The target is the phosphocarrier protein HPr from Symmachiella.

Target sequence: MSTPSACTREVTVNLENGLHMSPSAQLVQTAQAFGCDITIRKGDRTVDSKSMLDVLTLAAEKGTTLVLEANGDGAQEAIDALDQLFRTNFAAS

Starting binder: SSPEEFIDEFLSEGESPEWLKRLLKVLREYFKNGKIIDEEALKEIERLLKILEEADGDIPEEKIEEIVDAIKEILKKFFNQ

In silico complex, binder last:
């Protein structure tokens, strides 16, 4: 049985230094504004987007493709907000 | 919210010895694998890990606070990238 209400989106890291401390903090803070569950997958590894420590463990470098997945109320809005961070290259620091 | 305020909030969430060890291991990989070249910070990370590993979970709160303060200084270097 498929998981209803799940939203997924593929994003790409375009930062020269990857998801280092500052963009990771921005990602986590953005994700924490939403009540739904949000995960990030890199290859076989999936982490909680609301855990700064977990996001740091991804060590996602420039060119890395990640899959965002959100489940629950507000999932689409959460995905859109996070997608915007990647598309603007975390410029709203 | 300033980088220092974010660091304080982040560290307040996980001050258990096991959480601190996990954080230090992540930081070690960032410094060891060449993303941030800072030999002094790497030495401090190794020192803090040794303290936590030798204490085996029975460590005085005052010592935990000292370790957290030292980690704060290391994290500030990440934000200054």
């Amino acid at each position: 049985m498929s998981t209803p209400s799940a939203c997924t989106r593929e994003v790409t890291v375009n930062l020269e230094n990857g998801l280092h401390m500052s963009p990771s903090a921005q990602l986590v803070q953005t994700a924490q504004a939403f009540g739904c569950d949000i995960t990030i997958r890199k290859g076989d590894r999936t982490v909680d987007s609301k855990s700064m420590l977990d996001v740091l463990t991804l060590a996602a470098e420039k060119g890395t493709t990640l899959v965002l997945e959100a489940n629950g109320d507000g999932a689409q809005e959460a995905i859109d907000a996070l997608d915007q961070l990647f598309r603007t290259n975390f410029a709203a620091s | 919210s300033s980088p220092e305020e974010f660091i304080d909030e982040f560290l307040s969430e996980g001050e258990s010895p096991e959480w601190l060890k996990r954080l230090l291991k992540v930081l070690r990989e960032y410094f060891k694998n060449g993303k941030i070249i800072d030999e002094e910070a790497l030495k401090e990370i190794e020192r803090l890990l040794k303290i936590l590993e030798e204490a085996d979970g029975d460590i005085p709160e005052e010592k935990i606070e000292e370790i957290v303060d030292a980690i704060k200084e290391i994290l500030k270097k990440f934000f200054n990238q």

Every structure and binding effect described here is computed, and none is measured.

## Mutant 1: Leu23His

Q: Does Leu23His affect how the binder binds the target?

A: It seems to: predicted binding weakens sharply. Leu23, in the binder's second helix, rests against the target's Leu53, and with histidine there, no reliable complex emerges. A polar ring is probably a poor partner for that hydrophobic side chain. The starting design remains the current lead.

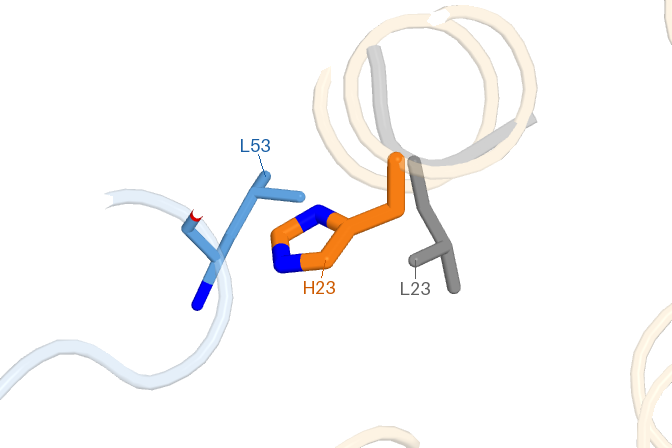
Leu23His laid onto the earlier pose beside the target's Leu53, with the old side chain gray, the new one orange and target residues blue. Each close-up shows one of several predicted models, with close polar atoms joined by dashes; only those that persist from model to model count as bonds in the text.

## Mutant 2: Phe78Ile

Q: Does the Phe78Ile mutant bind more tightly than the current lead?

A: No, about as tightly, by prediction. Phe78, in the binder's fourth helix, lies against the target's Met21, which isoleucine only grazes. The salt bridge from the binder's Lys35 to the target's Glu61 also disappears. Neither loss seems costly, but the replacement is not kept.

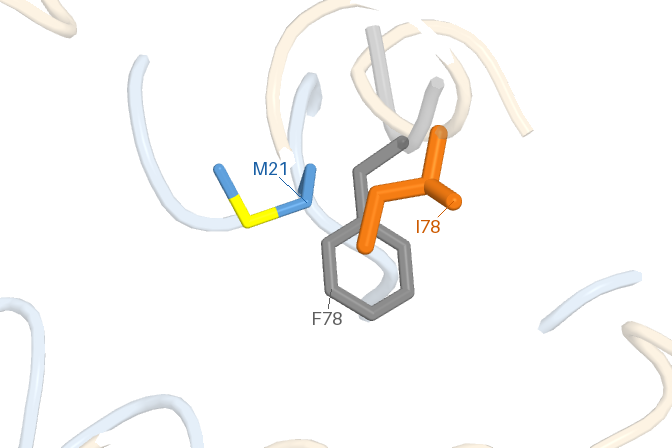
Phe78Ile beside the target's Met21.

## Mutant 3: Trp19Met/Leu23Glu

Q: Is Trp19Met/Leu23Glu worse at binding than the current lead?

A: Yes, it is predicted to be far worse. Both original second-helix residues touch the target's Leu53, and the mutant finds no convincing placement. A charge against leucine is a likely problem, though losing the broad tryptophan ring may also contribute.

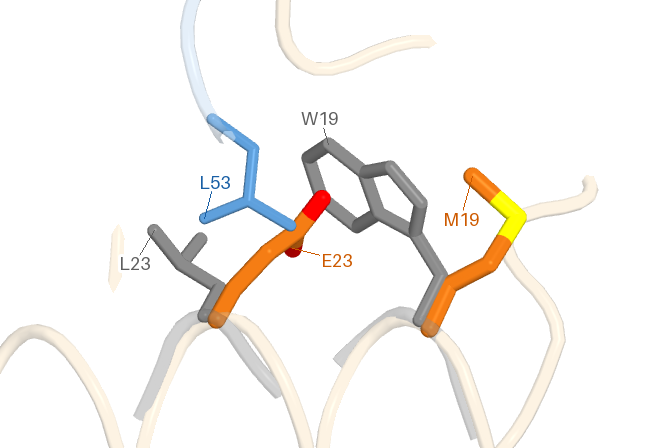
Trp19Met/Leu23Glu laid onto the earlier pose, with the target's Leu53.

## Mutant 4: Leu23Asn/Phe78Trp

Q: Does Leu23Asn/Phe78Trp favour binding or disfavour it?

A: It strongly disfavours it in the prediction. The original residues meet the target's Leu53 and Met21 respectively, while the mutant yields no dependable complex. Another polar side chain at binder position 23 could be explanation enough, so we cannot judge the tryptophan.

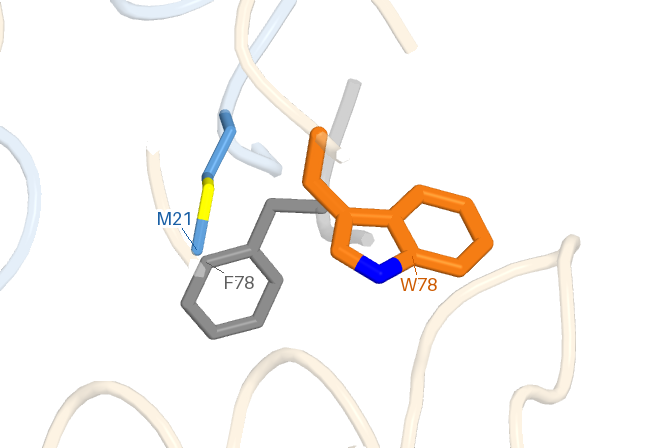
Phe78Trp beside the target's Met21.

## Mutant 5: Glu29Arg/Phe79Trp

Q: How would you describe the impact of Glu29Arg/Phe79Trp on binding?

A: Positive, according to the prediction. Glu29, in the binder's second helix, has no lasting contact with the target, whereas arginine reaches its Ala59. Near the binder's C-terminus, tryptophan keeps phenylalanine's contacts with the target's Met21 and Ser22 and adds Ala25. Both larger side chains plausibly cover more surface, so neither gets sole credit. This mutant becomes the current lead.

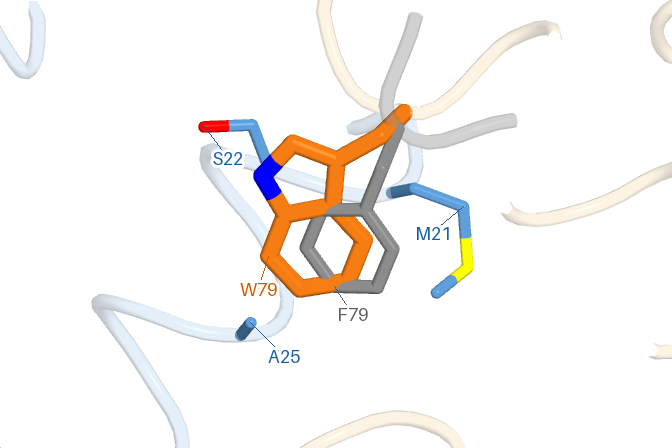
Phe79Trp with the target's Met21, Ser22 and Ala25.

## Mutant 6: Phe6His/Phe10Lys

Q: Does Phe6His/Phe10Lys make a difference to binding?

A: It seems to: computed binding is much weaker. In the binder's first helix, Phe6 touches the target's Ala25, Gln29 and Met52, and Phe10 touches Met52 and Leu53. The mutant has no trustworthy bound arrangement, perhaps because polar and charged groups now face a largely nonpolar patch.

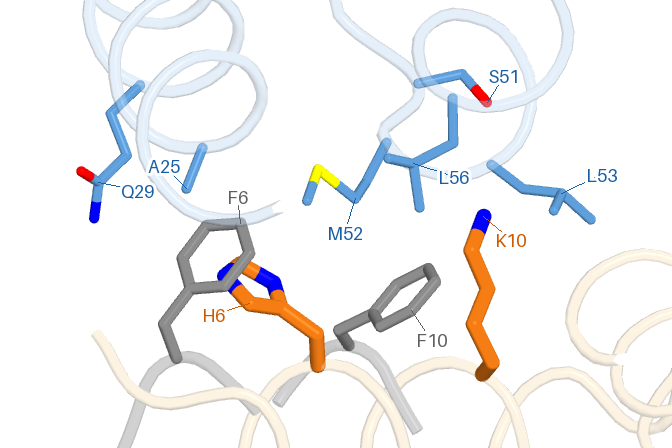
Phe6His/Phe10Lys laid onto the earlier pose, with target residues including Ala25, Gln29, Met52 and Leu53.

## Mutant 7: Phe10His/Leu23Ala

Q: Does Phe10His/Leu23Ala bind more tightly than the current lead?

A: No, far less tightly, the prediction says. Phe10 and Leu23 converge on the target's Leu53 from different binder helices, and without them no reliable complex forms. One position turns polar and the other shrinks, probably leaving that leucine poorly covered. Their separate costs are unknown.

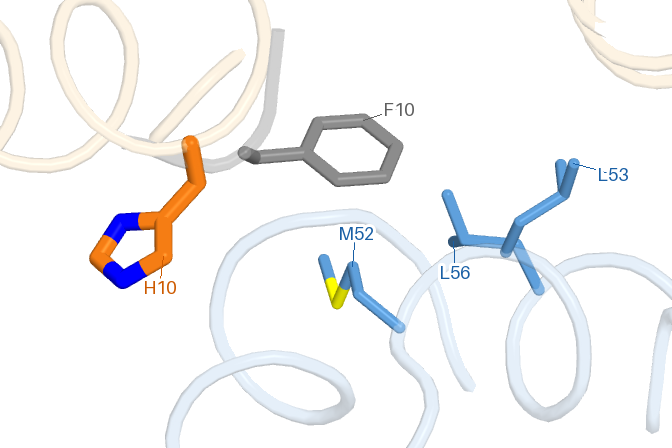
Phe10His laid onto the earlier pose, with the target's Met52, Leu53 and Leu56.

## Mutant 8: Glu73Lys

Q: Is the Glu73Lys mutant worse at binding than the current lead?

A: No, their predicted binding is comparable. Neither side chain at this position in the binder's fourth helix keeps in touch with the target, which probably explains why reversing the charge matters so little. The current lead stands.

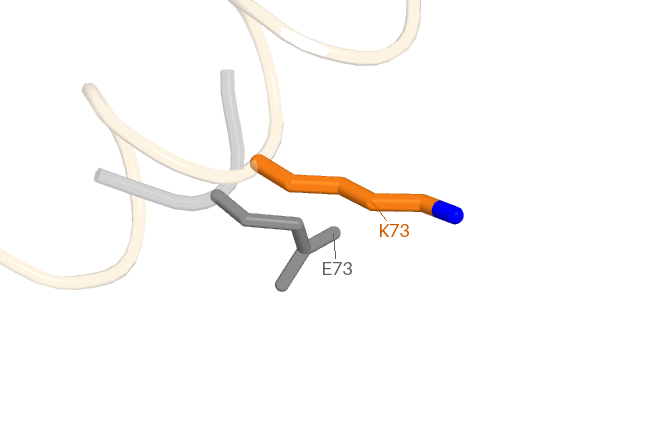
Glu73Lys, with no target residue near enough to be drawn.

## Mutant 9: Phe10Val/Tyr30Phe

Q: Does Phe10Val/Tyr30Phe favour binding or disfavour it?

A: It is predicted to disfavour it heavily. In the current lead, the binder's Tyr30 lies against the target's Leu19, His20 and Ala59 and hydrogen-bonds to the Leu19 backbone. Phenylalanine lacks the hydroxyl for such a bond, and valine at binder position 10 has less reach toward the target's Met52 and Leu53. Either could explain why the mutant finds no convincing placement.

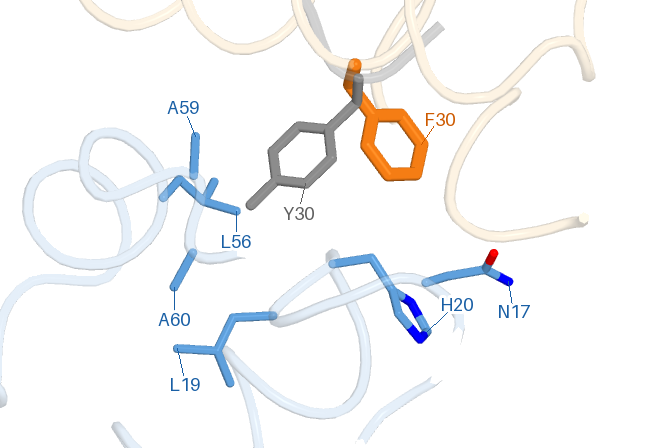
Tyr30Phe with target residues including Leu19, His20 and Ala59.

## Mutant 10: Phe6Ala

Q: What is the likely impact of Phe6Ala on binding?

A: Negligible, in the prediction. Alanine gives up the ring's contacts with the target's Ala25, Gln29 and Met52, but the binder's Trp79 now reaches Met52 and may compensate. The ring thus looks dispensable here, which points suspicion toward Phe10Lys in mutant 6, although histidine at position 6 is never tested alone. Phe6 stays.

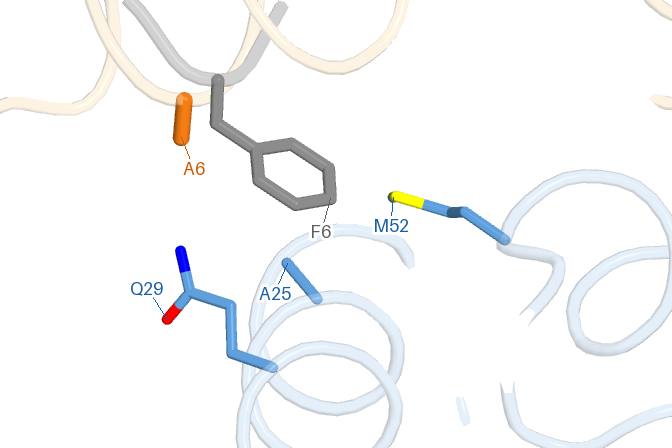
Phe6Ala with the target's Ala25, Gln29 and Met52.

## Mutant 11: Trp79His

Q: Does Trp79His affect how the binder binds?

A: It seems to: predicted binding weakens. Tryptophan spans the target's Met21, Ser22 and Ala25, whereas histidine holds no lasting contact. Since phenylalanine also reaches this patch, the position appears to want a large, hydrophobic ring, and histidine is probably too small and polar.

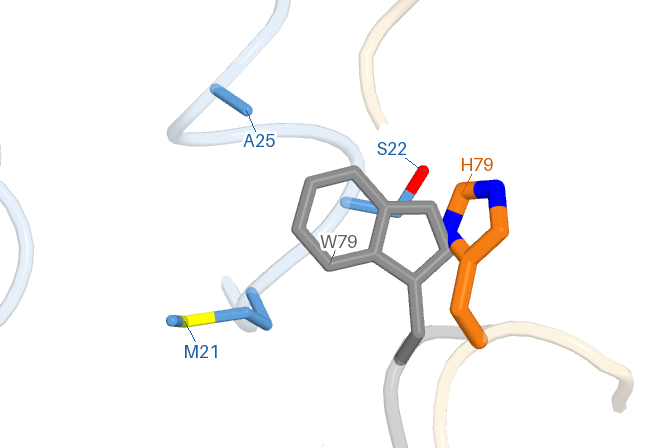
Trp79His with the target's Met21, Ser22 and Ala25.

## Mutant 12: Leu23Ile/Ile36Leu

Q: Does Leu23Ile/Ile36Leu bind more tightly than the current lead?

A: No, it is computed to bind less tightly. Ile23 only brushes the target's Leu53, and binder loop position 36 stays clear of the target either way. The binder's Arg22 also loses its salt bridge to the target's Asp54, and its Val26 loses contact with the target's Thr57. Isoleucine branches close to the backbone, so shape may matter as well as hydrophobicity, though the loop replacement could act indirectly.

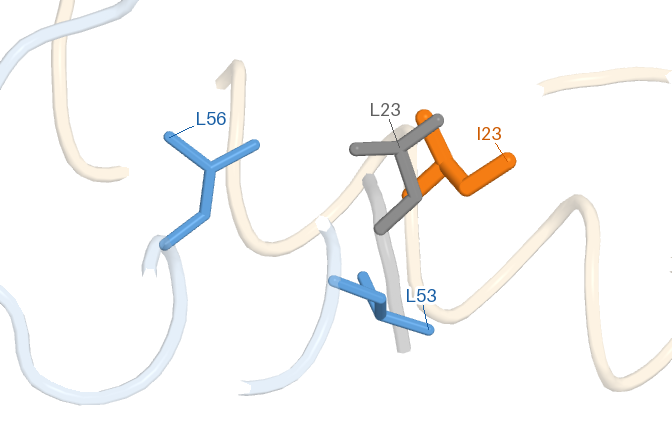
Leu23Ile with the target's Leu53 and Leu56.

## Mutant 13: Lys35Ile

Q: Is the Lys35Ile mutant worse at binding than the current lead?

A: No, it is predicted to be better. By now Lys35, in a binder loop, no longer has its original salt bridge and merely skims the target's Asn17. Isoleucine settles against the target's loop residues Asn17, Ala59 and Glu61, while the binder's Trp79 gains contact with the target's Met52. A compact nonpolar side chain seems to fit these loops better than a flexible charged one. This becomes the current lead.

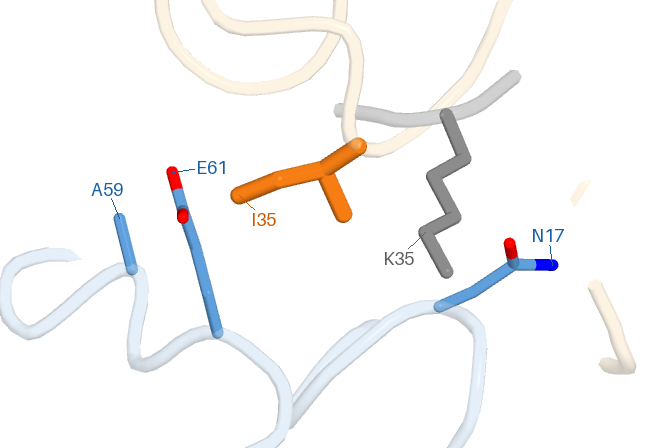
Lys35Ile, the old binder laid onto the new pose, with the target's Asn17, Ala59 and Glu61.

## Mutant 14: Arg22Lys/Leu23Tyr

Q: Does Arg22Lys/Leu23Tyr favour binding or disfavour it?

A: It favours it, by prediction. Lysine gives up arginine's contact with the target's Leu53 and its salt bridge to Asp54, while tyrosine maintains contact with Leu53. Tyrosine's broad ring may supply nonpolar surface that the other replacements at position 23 could not, but neither change is tested alone.

Contacts shift elsewhere too. The binder's Phe6 trades the target's Gln29 for Met21 and Leu56, and its Glu9 gains a hydrogen bond to the target's Gln32. Its Phe10 and Val26 let go of the target's Met52 and Leu56 respectively. Both replacements are carried into the new current lead.

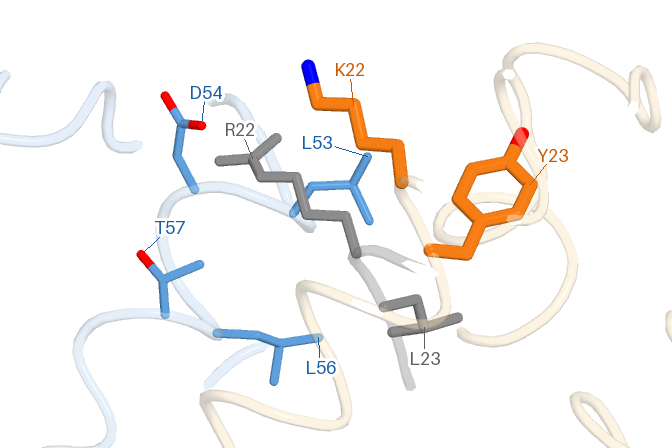
Arg22Lys/Leu23Tyr with the target's Leu53, Asp54, Leu56 and Thr57.

## Mutant 15: Asn33Lys

Q: How would you describe the impact of Asn33Lys on binding?

A: Strongly negative, as modelled. Asn33, in the binder's second helix, hydrogen-bonds to the backbone of the target's Thr57 and touches Ala59. Lysine keeps Ala59 and adds Glu61, but loses the bond and brings a positive charge near the target's Lys42. The binder's Tyr30 also moves its hydrogen bond from the target's Met21 backbone to that of Leu56. Repulsion and the lost asparagine bond probably outweigh the new contacts.

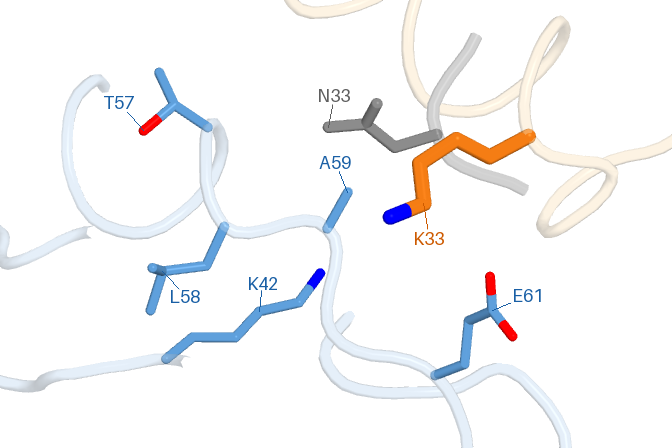
Asn33Lys with target residues including Lys42, Thr57, Ala59 and Glu61.

## Mutant 16: Leu27Phe/Ile45Val

Q: Does Leu27Phe/Ile45Val change how the binder binds?

A: It seems to: predicted binding falls steeply, with no dependable complex. The binder's Leu27 only grazes the target's Met21, and Ile45, in its third helix, has no lasting target contact. The contacts do not explain this result; disturbed packing within the binder is one possibility.

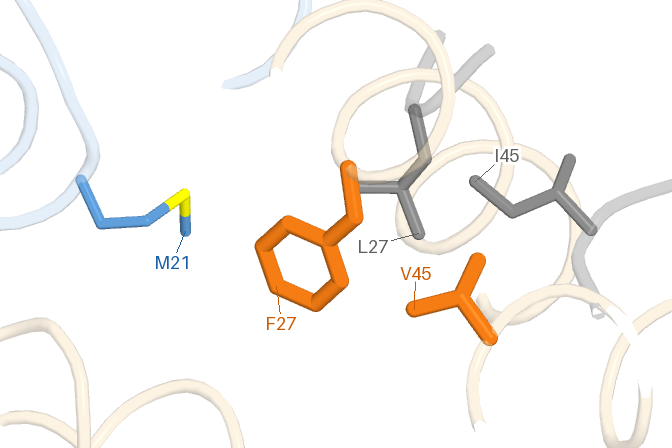
Leu27Phe/Ile45Val with the target's Met21.

## Mutant 17: Glu9Ala/Ile64Lys

Q: Does Glu9Ala/Ile64Lys bind more tightly than the current lead?

A: No, far less tightly by prediction, and without a convincing placement. Alanine cannot reproduce the hydrogen bond from the binder's Glu9 to the target's Gln32, and offers less surface to Met52. Ile64, in the binder's fourth helix, is away from the interface, but a charge there might unsettle the fold. We cannot separate the two effects.

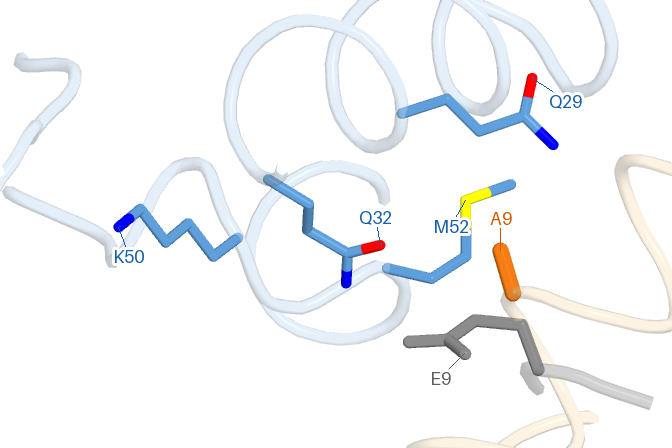
Glu9Ala with the target's Gln29, Gln32, Lys50 and Met52.

## Mutant 18: Phe78Asp

Q: Is the Phe78Asp mutant worse at binding than the current lead?

A: Yes, it is predicted to be much worse. Aspartate still touches the target's Met21, but the neighbouring binder residue Trp79 loses its backbone-to-backbone hydrogen bond with the target's Ser22. Isoleucine was tolerated here in the starting design, so the trouble is probably a charge against methionine more than the missing ring.

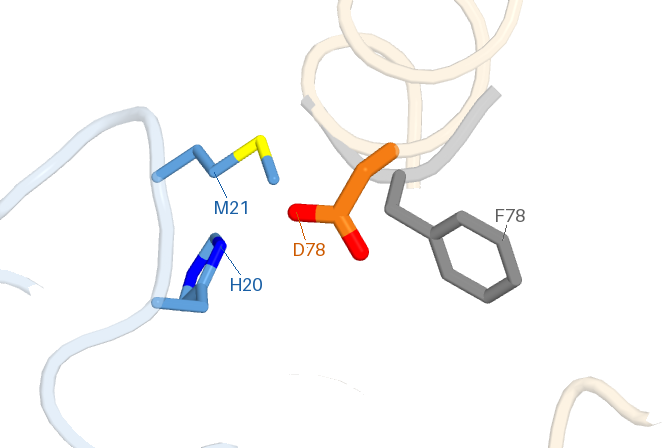
Phe78Asp with the target's His20 and Met21.

## What the target wants

The best design overall is mutant 14, which carries Arg22Lys/Leu23Tyr/Glu29Arg/Lys35Ile/Phe79Trp and is predicted to bind far better than the starting design.

Final binder: SSPEEFIDEFLSEGESPEWLKKYLKVLRRYFKNGIIIDEEALKEIERLLKILEEADGDIPEEKIEEIVDAIKEILKKFWNQ

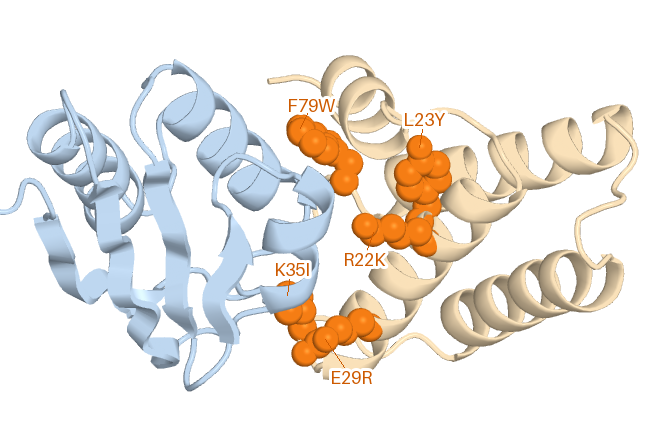
The whole final complex, with the target pale blue, the binder pale orange and side chains that differ from the start as orange spheres.

The predictions favour generous nonpolar cover for the target's Leu53 and Leu56, supplied by the binder's Phe10, Tyr23 and Val26. Position 23 does best with leucine or, alongside Lys22, tyrosine. Every mutant that changes Phe10 fares badly, though each carries a second replacement. Around the target's Met21, they favour hydrophobic residues at binder positions 75 and 78 and a large ring at 79, with tryptophan extending to the target's Ser22 and Ala25.

Along the target's loops, the predictions favour isoleucine at binder position 35, which finally lies against the target's Leu19, His20 and Ala59. They also favour keeping Asn33 and, less certainly, Tyr30, which hydrogen-bond to the target backbone at Thr57 and Met21. The binder's Phe6 ring and its starting salt bridges appear less important.

The predicted hazards are small or polar side chains facing the target's Leu53, a charge against its Met21, and a positive charge near its Lys42. Nonpolar binder residues with little target contact also deserve caution, since they may support the fold.